# Side-chain swaps in a minibinder against a Bradyrhizobium cupin

The target was a cupin domain-containing protein from Bradyrhizobium.

Target sequence: LAAQPLWRDPDSGYRRRHASPPDAASGIEIIVVDLPAGARVSYSPWGRNAFTQQLLMLVGAVCVHIDAKTVRLRDGDCLDFDVMRAVTFENETKQDARYVIITRRGTSYGKM

Starting binder: SEVEEVMREVRDLLAEGKAVSAKMPDALQRLRFERADLEEDGDDELADEIQELIEEALAEVRRYNRRR

Predicted structure:
């Protein structure tokens, strides 16, 4: 299976690589993100609770803003978070950050 | 509907020349998940429309990456 292209956002320097095959039968996707010093990226909420997400910090630190709350993560920290709310990832430090996002697609009906 | 909102976001990114925005791969992932659900339900018309948009976006990302 061909890997998806590397995304490089020239405005922020954000990089995203889908490290796992797309549309895998397991429903699991593994994504490596490089978020440069001072960069931020925001995502709209999903209206469905169709999958779960975890963030594992590998290098550096990021702030994750979920609604009015902020969670600060550094090397080795792992955050399991709700995709039904808007999320912003921000690197307020002077060092580049790298983290992994693990996503698992659920069924359309939320069945166990 | 939510899927139509995500499709509009992808189209807006493409129209603005922002195919490589950090938001695009997230939007495309959402569309792939929605397409899979629609295919399971037998709603092939919308699923095909989604697939065409995904292919358009990926083609633009690849074109952009070749120039850089």
């Amino acid at each position: 299976l061909a890997a998806q292209p590397l995304w490089r956002d020239p405005d922020s320097g954000y990089r995203r690589r889908h490290a796992s095959p797309p549309d895998a039968a397991s429903g699991i996707e593994i994504i490596v993100v490089d978020l440069p010093a001072g960069a931020r990226v925001s995502y709209s909420p999903w209206g469905r609770n169709a999958f779960t997400q975890q963030l594992l910090m590998l290098v550096g630190a990021v702030c994750v803003h979920i609604d009015a709350k902020t969670v600060r993560l550094r090397d080795g920290d792992c955050l399991d978070f709700d995709v039904m709310r808007a999320v912003t990832f921000e690197n307020e430090t002077k060092q580049d950050a790298r983290y992994v996002i693990i996503t698992r697609r659920g069924t359309s009906y939320g069945k166990m | 509907s939510e899927v139509e909102e995500v499709m509009r976001e992808v189209r807006d990114l493409l129209a603005e020349g922002k195919a490589v925005s950090a938001k695009m791969p997230d939007a495309l992932q959402r569309l792939r998940f929605e397409r899979a659900d629609l295919e399971e339900d037998g709603d092939d018309e919308l699923a095909d429309e989604i697939q065409e948009l995904i292919e358009e976006a990926l083609a633009e990302v690849r074109r952009y990456n070749r120039r850089r």

All structures and binding effects described here were computed, not measured.

## P25->L and D26->V

In the starting binder, the first reference, P25 lay against target W7 and R16, and D26 against target Y43. Swapping them for leucine and valine was predicted to impair binding severely. No reliable pose emerged, and neither swap could be blamed alone.

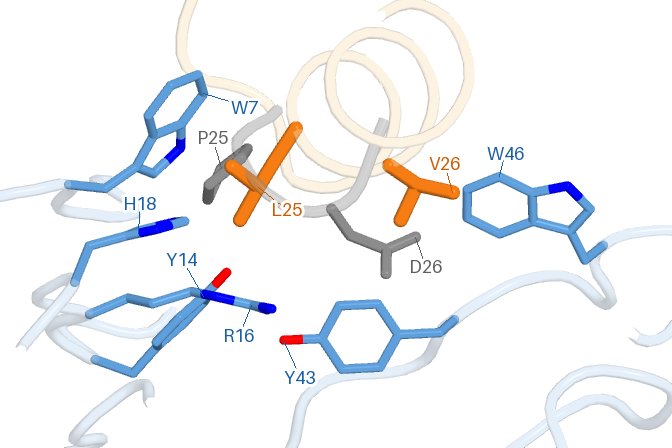
P25->L and D26->V near target W7, R16 and Y43, with old side chains gray, new ones orange and target residues blue. Throughout, dashed lines are the polar contacts of just the one model drawn; some don't hold up in repeat predictions, and the text doesn't count them.

## Q29->Y

Binder Q29, hydrogen-bonded to target E29, became tyrosine. This was predicted to weaken binding, and the pose was uncertain. A rigid ring may have fitted this polar site less well than a flexible amide.

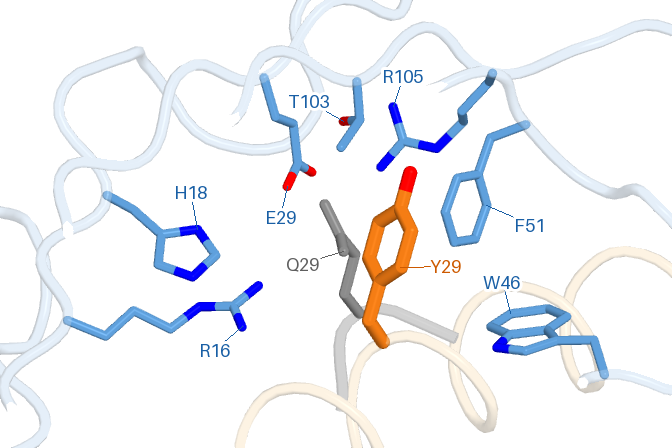
Q29->Y near target R16, E29 and T103.

## D26->R

Arginine replaced binder D26 beside target Y43. The modelled interface improved, and the mutant became the reference. R26 packed against target Y43, W46 and F51 and hydrogen-bonded to the S44 backbone, which binder R30 released. Arginine's reach and flat guanidinium group probably suited this aromatic patch.

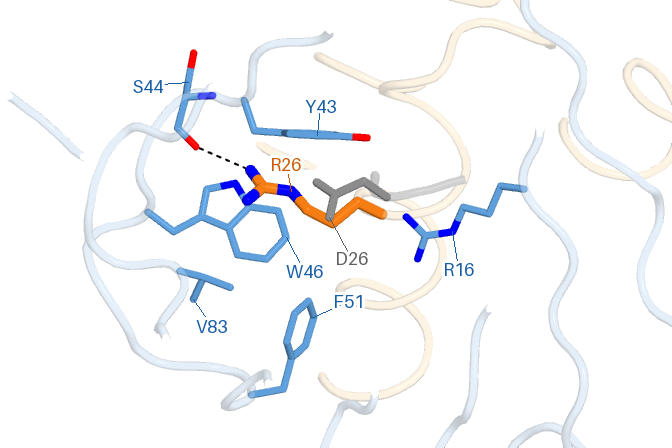
D26->R near target Y43, S44, W46 and F51.

## E2->K and L28->K

Lysine replaced both binder E2, which touched target W46 and G47 and hydrogen-bonded to the G47 and R48 backbone, and L28, which grazed target W7. The pair was predicted to destabilize the complex greatly, leaving no dependable pose. Lysine cannot accept hydrogen bonds as glutamate does, although either swap could have been responsible.

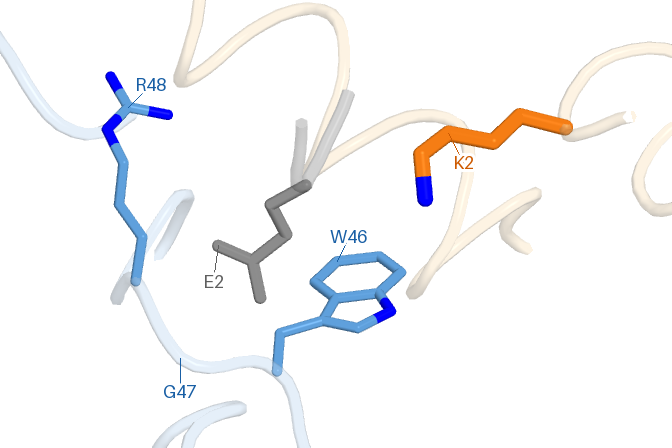
E2->K, laid onto the earlier design's pose, near target W46, G47 and R48.

## E2->R and F33->L

Binder E2, on the same target loop, became arginine, while F33, nestled against target E29, F51 and R105, became leucine. Binding was predicted to diminish sharply, with no convincing placement. Both mutants with a positive charge at position 2 fared badly, but each carried a second swap.

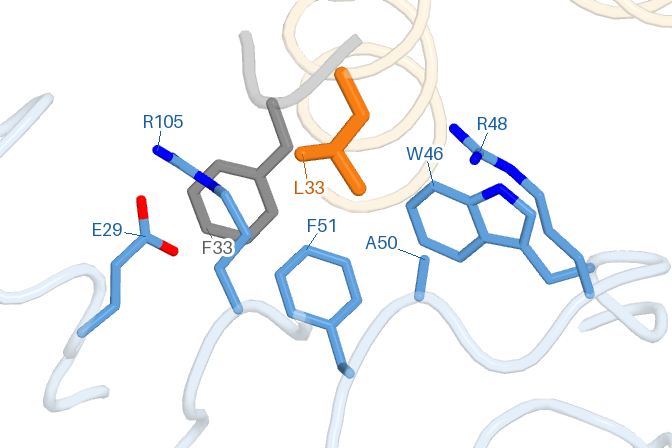
F33->L near target E29, F51 and R105.

## R32->H

Histidine replaced binder R32, which formed salt bridges with target D23 and E29. The swap was predicted to impair binding, and the pose was unresolved. Shorter and mostly neutral, histidine probably could not engage both carboxylates.

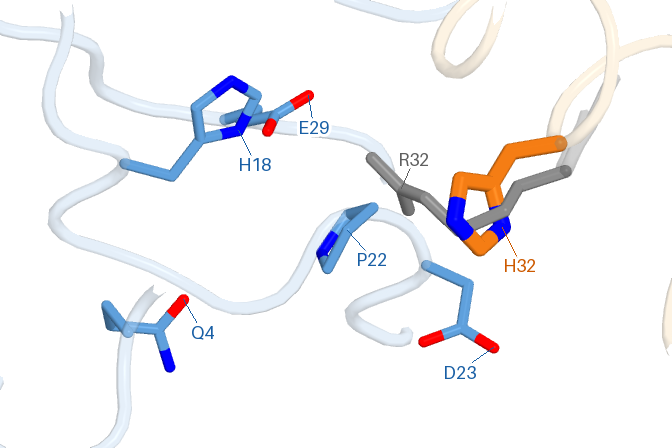
R32->H near target D23 and E29.

## R26->K and R62->F

Binder R26, contacting target Y43, S44, W46 and F51, became lysine, and R62, which brushed target P5, became phenylalanine. The modelled interface deteriorated, and no trustworthy pose remained. Position 26 may have needed guanidinium rather than charge alone, though the second swap clouded that inference.

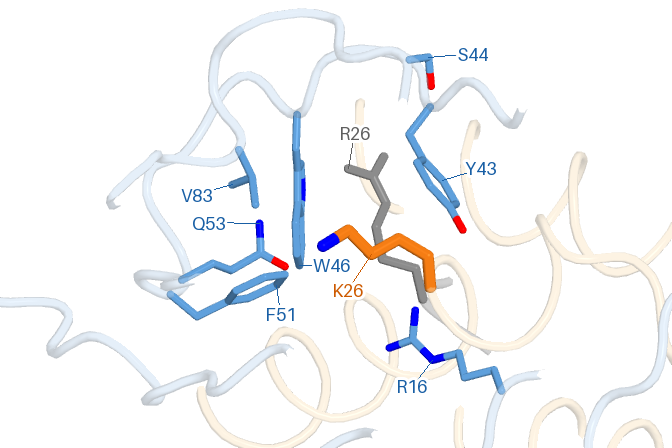
R26->K near target Y43, S44, W46 and F51.

## A22->Y

Tyrosine replaced A22, a binder loop residue that touched target Y14 and V41 and bonded through its backbone to D9 and Y43. This was predicted to strengthen binding and was carried forward. Y22 spread across target D9, Y14, V41, S42 and Y43, keeping the D9 bond and adding one to the S42 backbone. The ring apparently covered surface that alanine had left exposed.

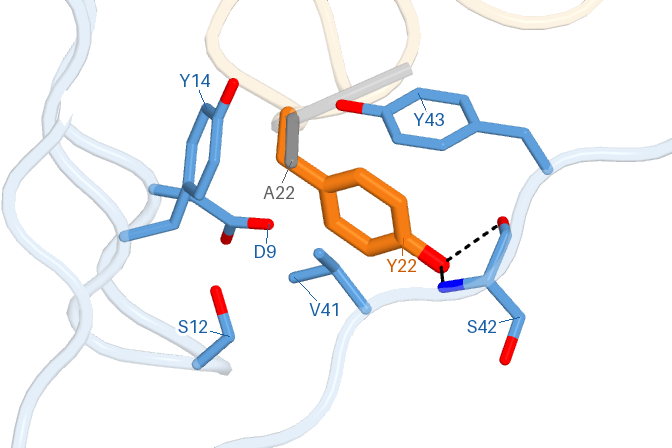
A22->Y near target D9, Y14, V41, S42 and Y43.

## R32->Y

Binder R32, the partner of target D23 and E29, was swapped for tyrosine. The change was predicted to destabilize the complex. Y32 managed only a hydrogen bond to D23, the pose shifted, and binder M24 and L28 left target W7. As with histidine, losing a long cation between two acids was the likely cost.

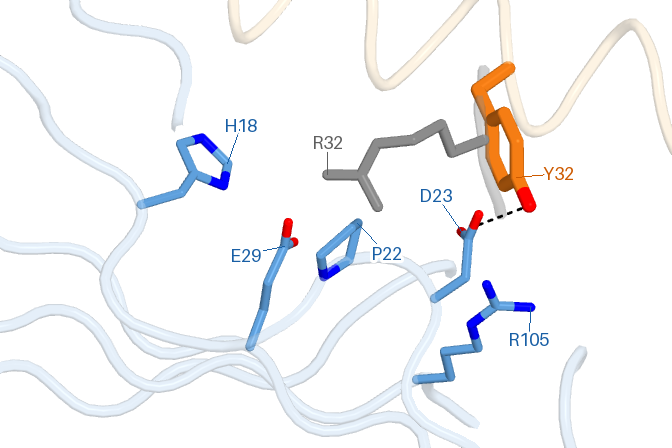
R32->Y near target D23 and E29.

## R30->F

Binder R30 rested on target W46 and A50, close to the like charge of target R48, and became phenylalanine. Predicted binding was essentially unchanged, so the reference stayed. F30 kept both packing contacts, while binder E2 lost its bond to the R48 backbone. Removing the charge was apparently not enough to help.

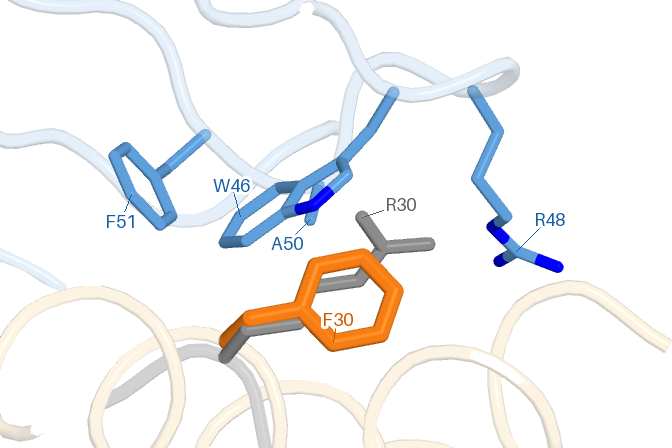
R30->F near target W46, R48 and A50.

## F33->Q

Glutamine took the place of binder F33 against target E29, F51 and R105. It was predicted to diminish binding. Q33 touched target W46 and R105 but left E29 and F51, and binder R32 lost its bridge to target D23. The aromatic ring had probably steadied the neighboring polar contacts.

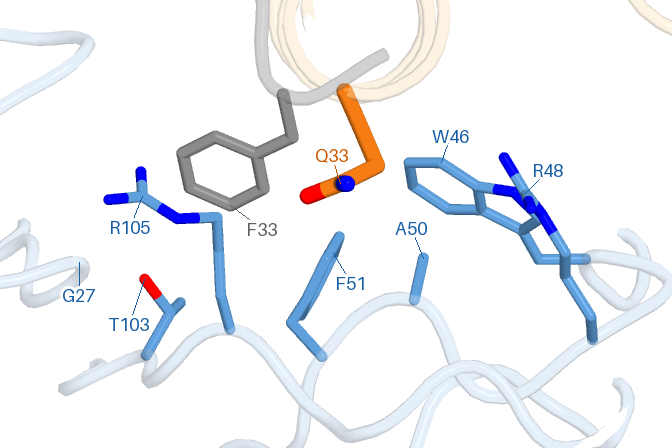
F33->Q near target W46, F51 and R105.

## A36->G

Binder A36, in light contact with target R105, became glycine. The modelled interface deteriorated. G36 made no lasting contact, and binder Q29 lost a hydrogen bond to target T103. Glycine may have loosened the second helix as well as removing a small packing surface.

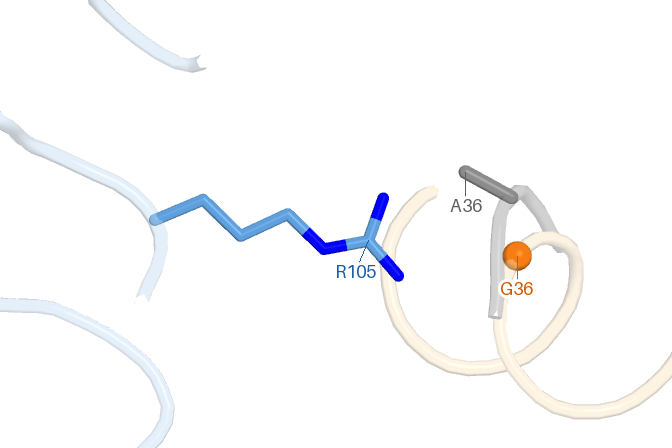
A36->G near target R105.

## D37->N

Asparagine replaced binder D37, which formed salt bridges with target R105 and K111. Binding was predicted to weaken. N37 lost both bridges and merely skimmed target R48. The two side chains are similar in size, so the missing charge was the likely cause.

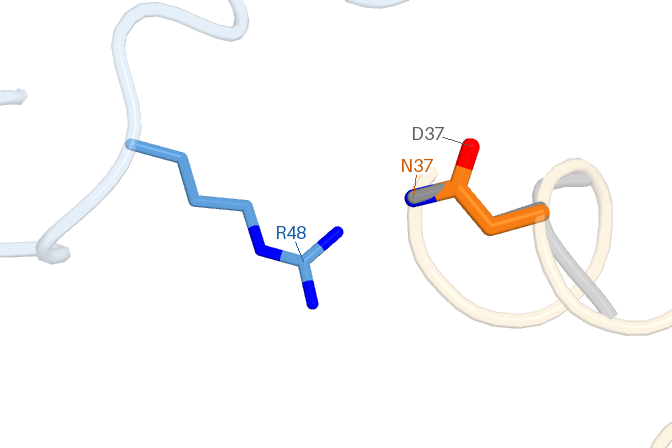
D37->N near target R48, with the old binder laid onto the new pose.

## Y22->P and E34->L

Binder Y22, spanning target D9, Y14 and V41 through Y43, became proline, and E34, salt-bridged to target R48, became leucine. Together they were predicted to impair binding. P22 still touched D9, Y14 and V41 but lost the hydrogen bonds and the reach to S42 and Y43, while L34 found no stable partner. Either loss could have explained the result.

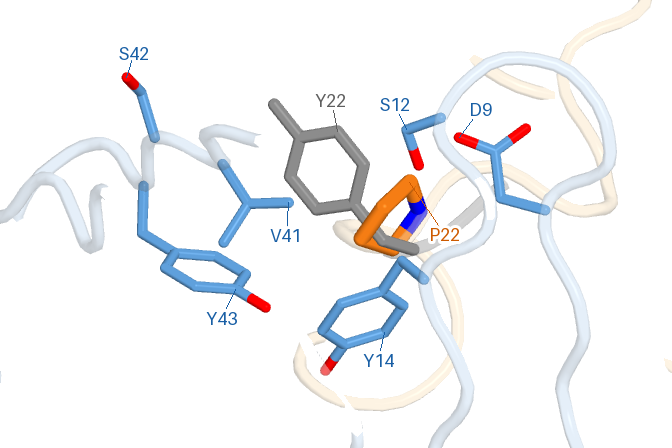
Y22->P near target D9, Y14, V41, S42 and Y43.

## R30->H and R68->Q

Histidine replaced binder R30, beside target W46, A50 and R48, and glutamine replaced the terminal R68, which had no persistent target contact. This mutant was predicted to boost binding and became the reference. H30 packed against W46 and hydrogen-bonded to it, while Q68 stayed unengaged. That bond, which phenylalanine's ring could not make, may have helped, but neither swap was tested alone.

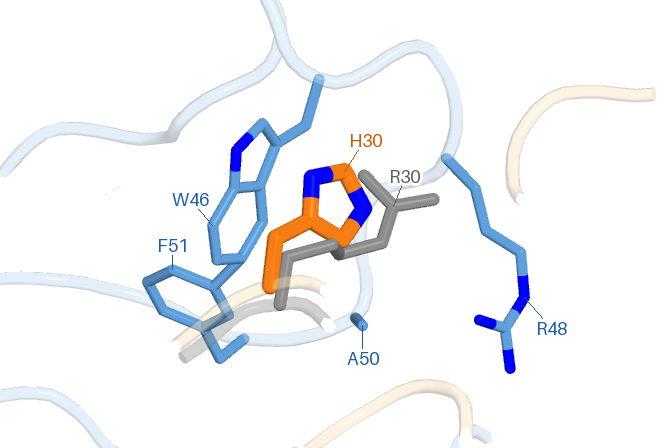
R30->H near target W46, R48 and A50.

## P25->G

Binder P25, seated on target W7 and R16, became glycine. The swap was predicted to destabilize the complex. G25 only grazed target W7, R16 and H18, and binder Y22 lost its backbone bond to target D9 while gaining one to R8. Proline probably supplied both compact packing and rigidity near the start of the helix.

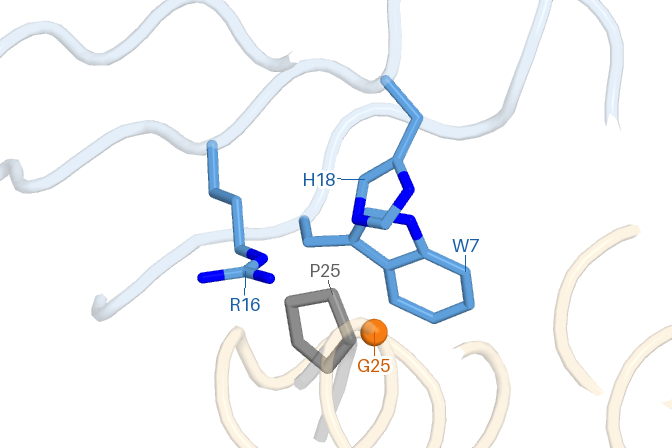
P25->G near target W7, R16 and H18.

## A19->P and V20->A

In the binder loop, A19 lightly touched target W7 and became proline, while V20 brushed target R8, D9 and P10 and became alanine. The modelled interface improved, and both swaps were kept. The contacts remained just as faint and did not explain the gain, though proline may have stiffened the loop.

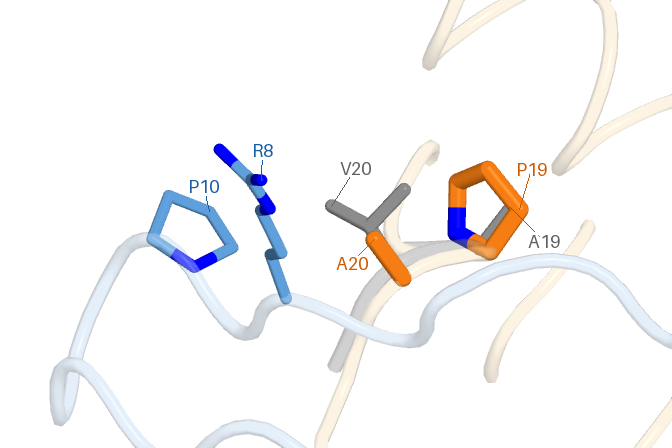
A19->P and V20->A near target R8 and P10.

## What the predictions favor against this target

The best design carried A19->P, V20->A, A22->Y, D26->R, R30->H and R68->Q. It was predicted to improve binding greatly over the start, with a confidently modelled interface.

Final binder: SEVEEVMREVRDLLAEGKPASYKMPRALQHLRFERADLEEDGDDELADEIQELIEEALAEVRRYNRRQ

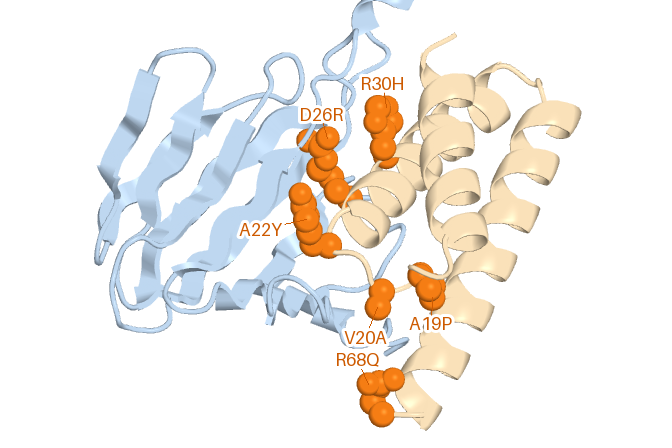
The whole final complex, with the target pale blue, the binder pale orange and side chains that differ from the start as orange spheres.

The predictions favored an interface carried by the binder's second helix and the loop before it. Binder Y22 covered the target strands at Y14 and V41 through Y43, and the long R26 lay on target Y43 and W46. Compact P25 sat on target W7, as did binder M24, L28, L58 and V61, while aromatic F33 met target F51 and R105. Histidine suited position 30, although its hydrogen bond to target W46 did not persist in the final model.

Around this packing, the models favored matched polar groups: binder Q29 among target R16, E29 and T103, binder R32 between target D23 and E29, and binder D37 at target R48 and R105. Binder R35 added to the pairing with D23, and E34, E40 and D41 faced target R48, R105 and K111, respectively. Binder E2 held the target backbone at G47 and R48.

The predictions argued against glycine at binder positions 25 and 36, tyrosine at 29, glutamine at 33, and loss of charge at 32 or 37. Evidence from paired swaps alone also cautioned against a positive charge at 2, lysine at 26 and proline at 22.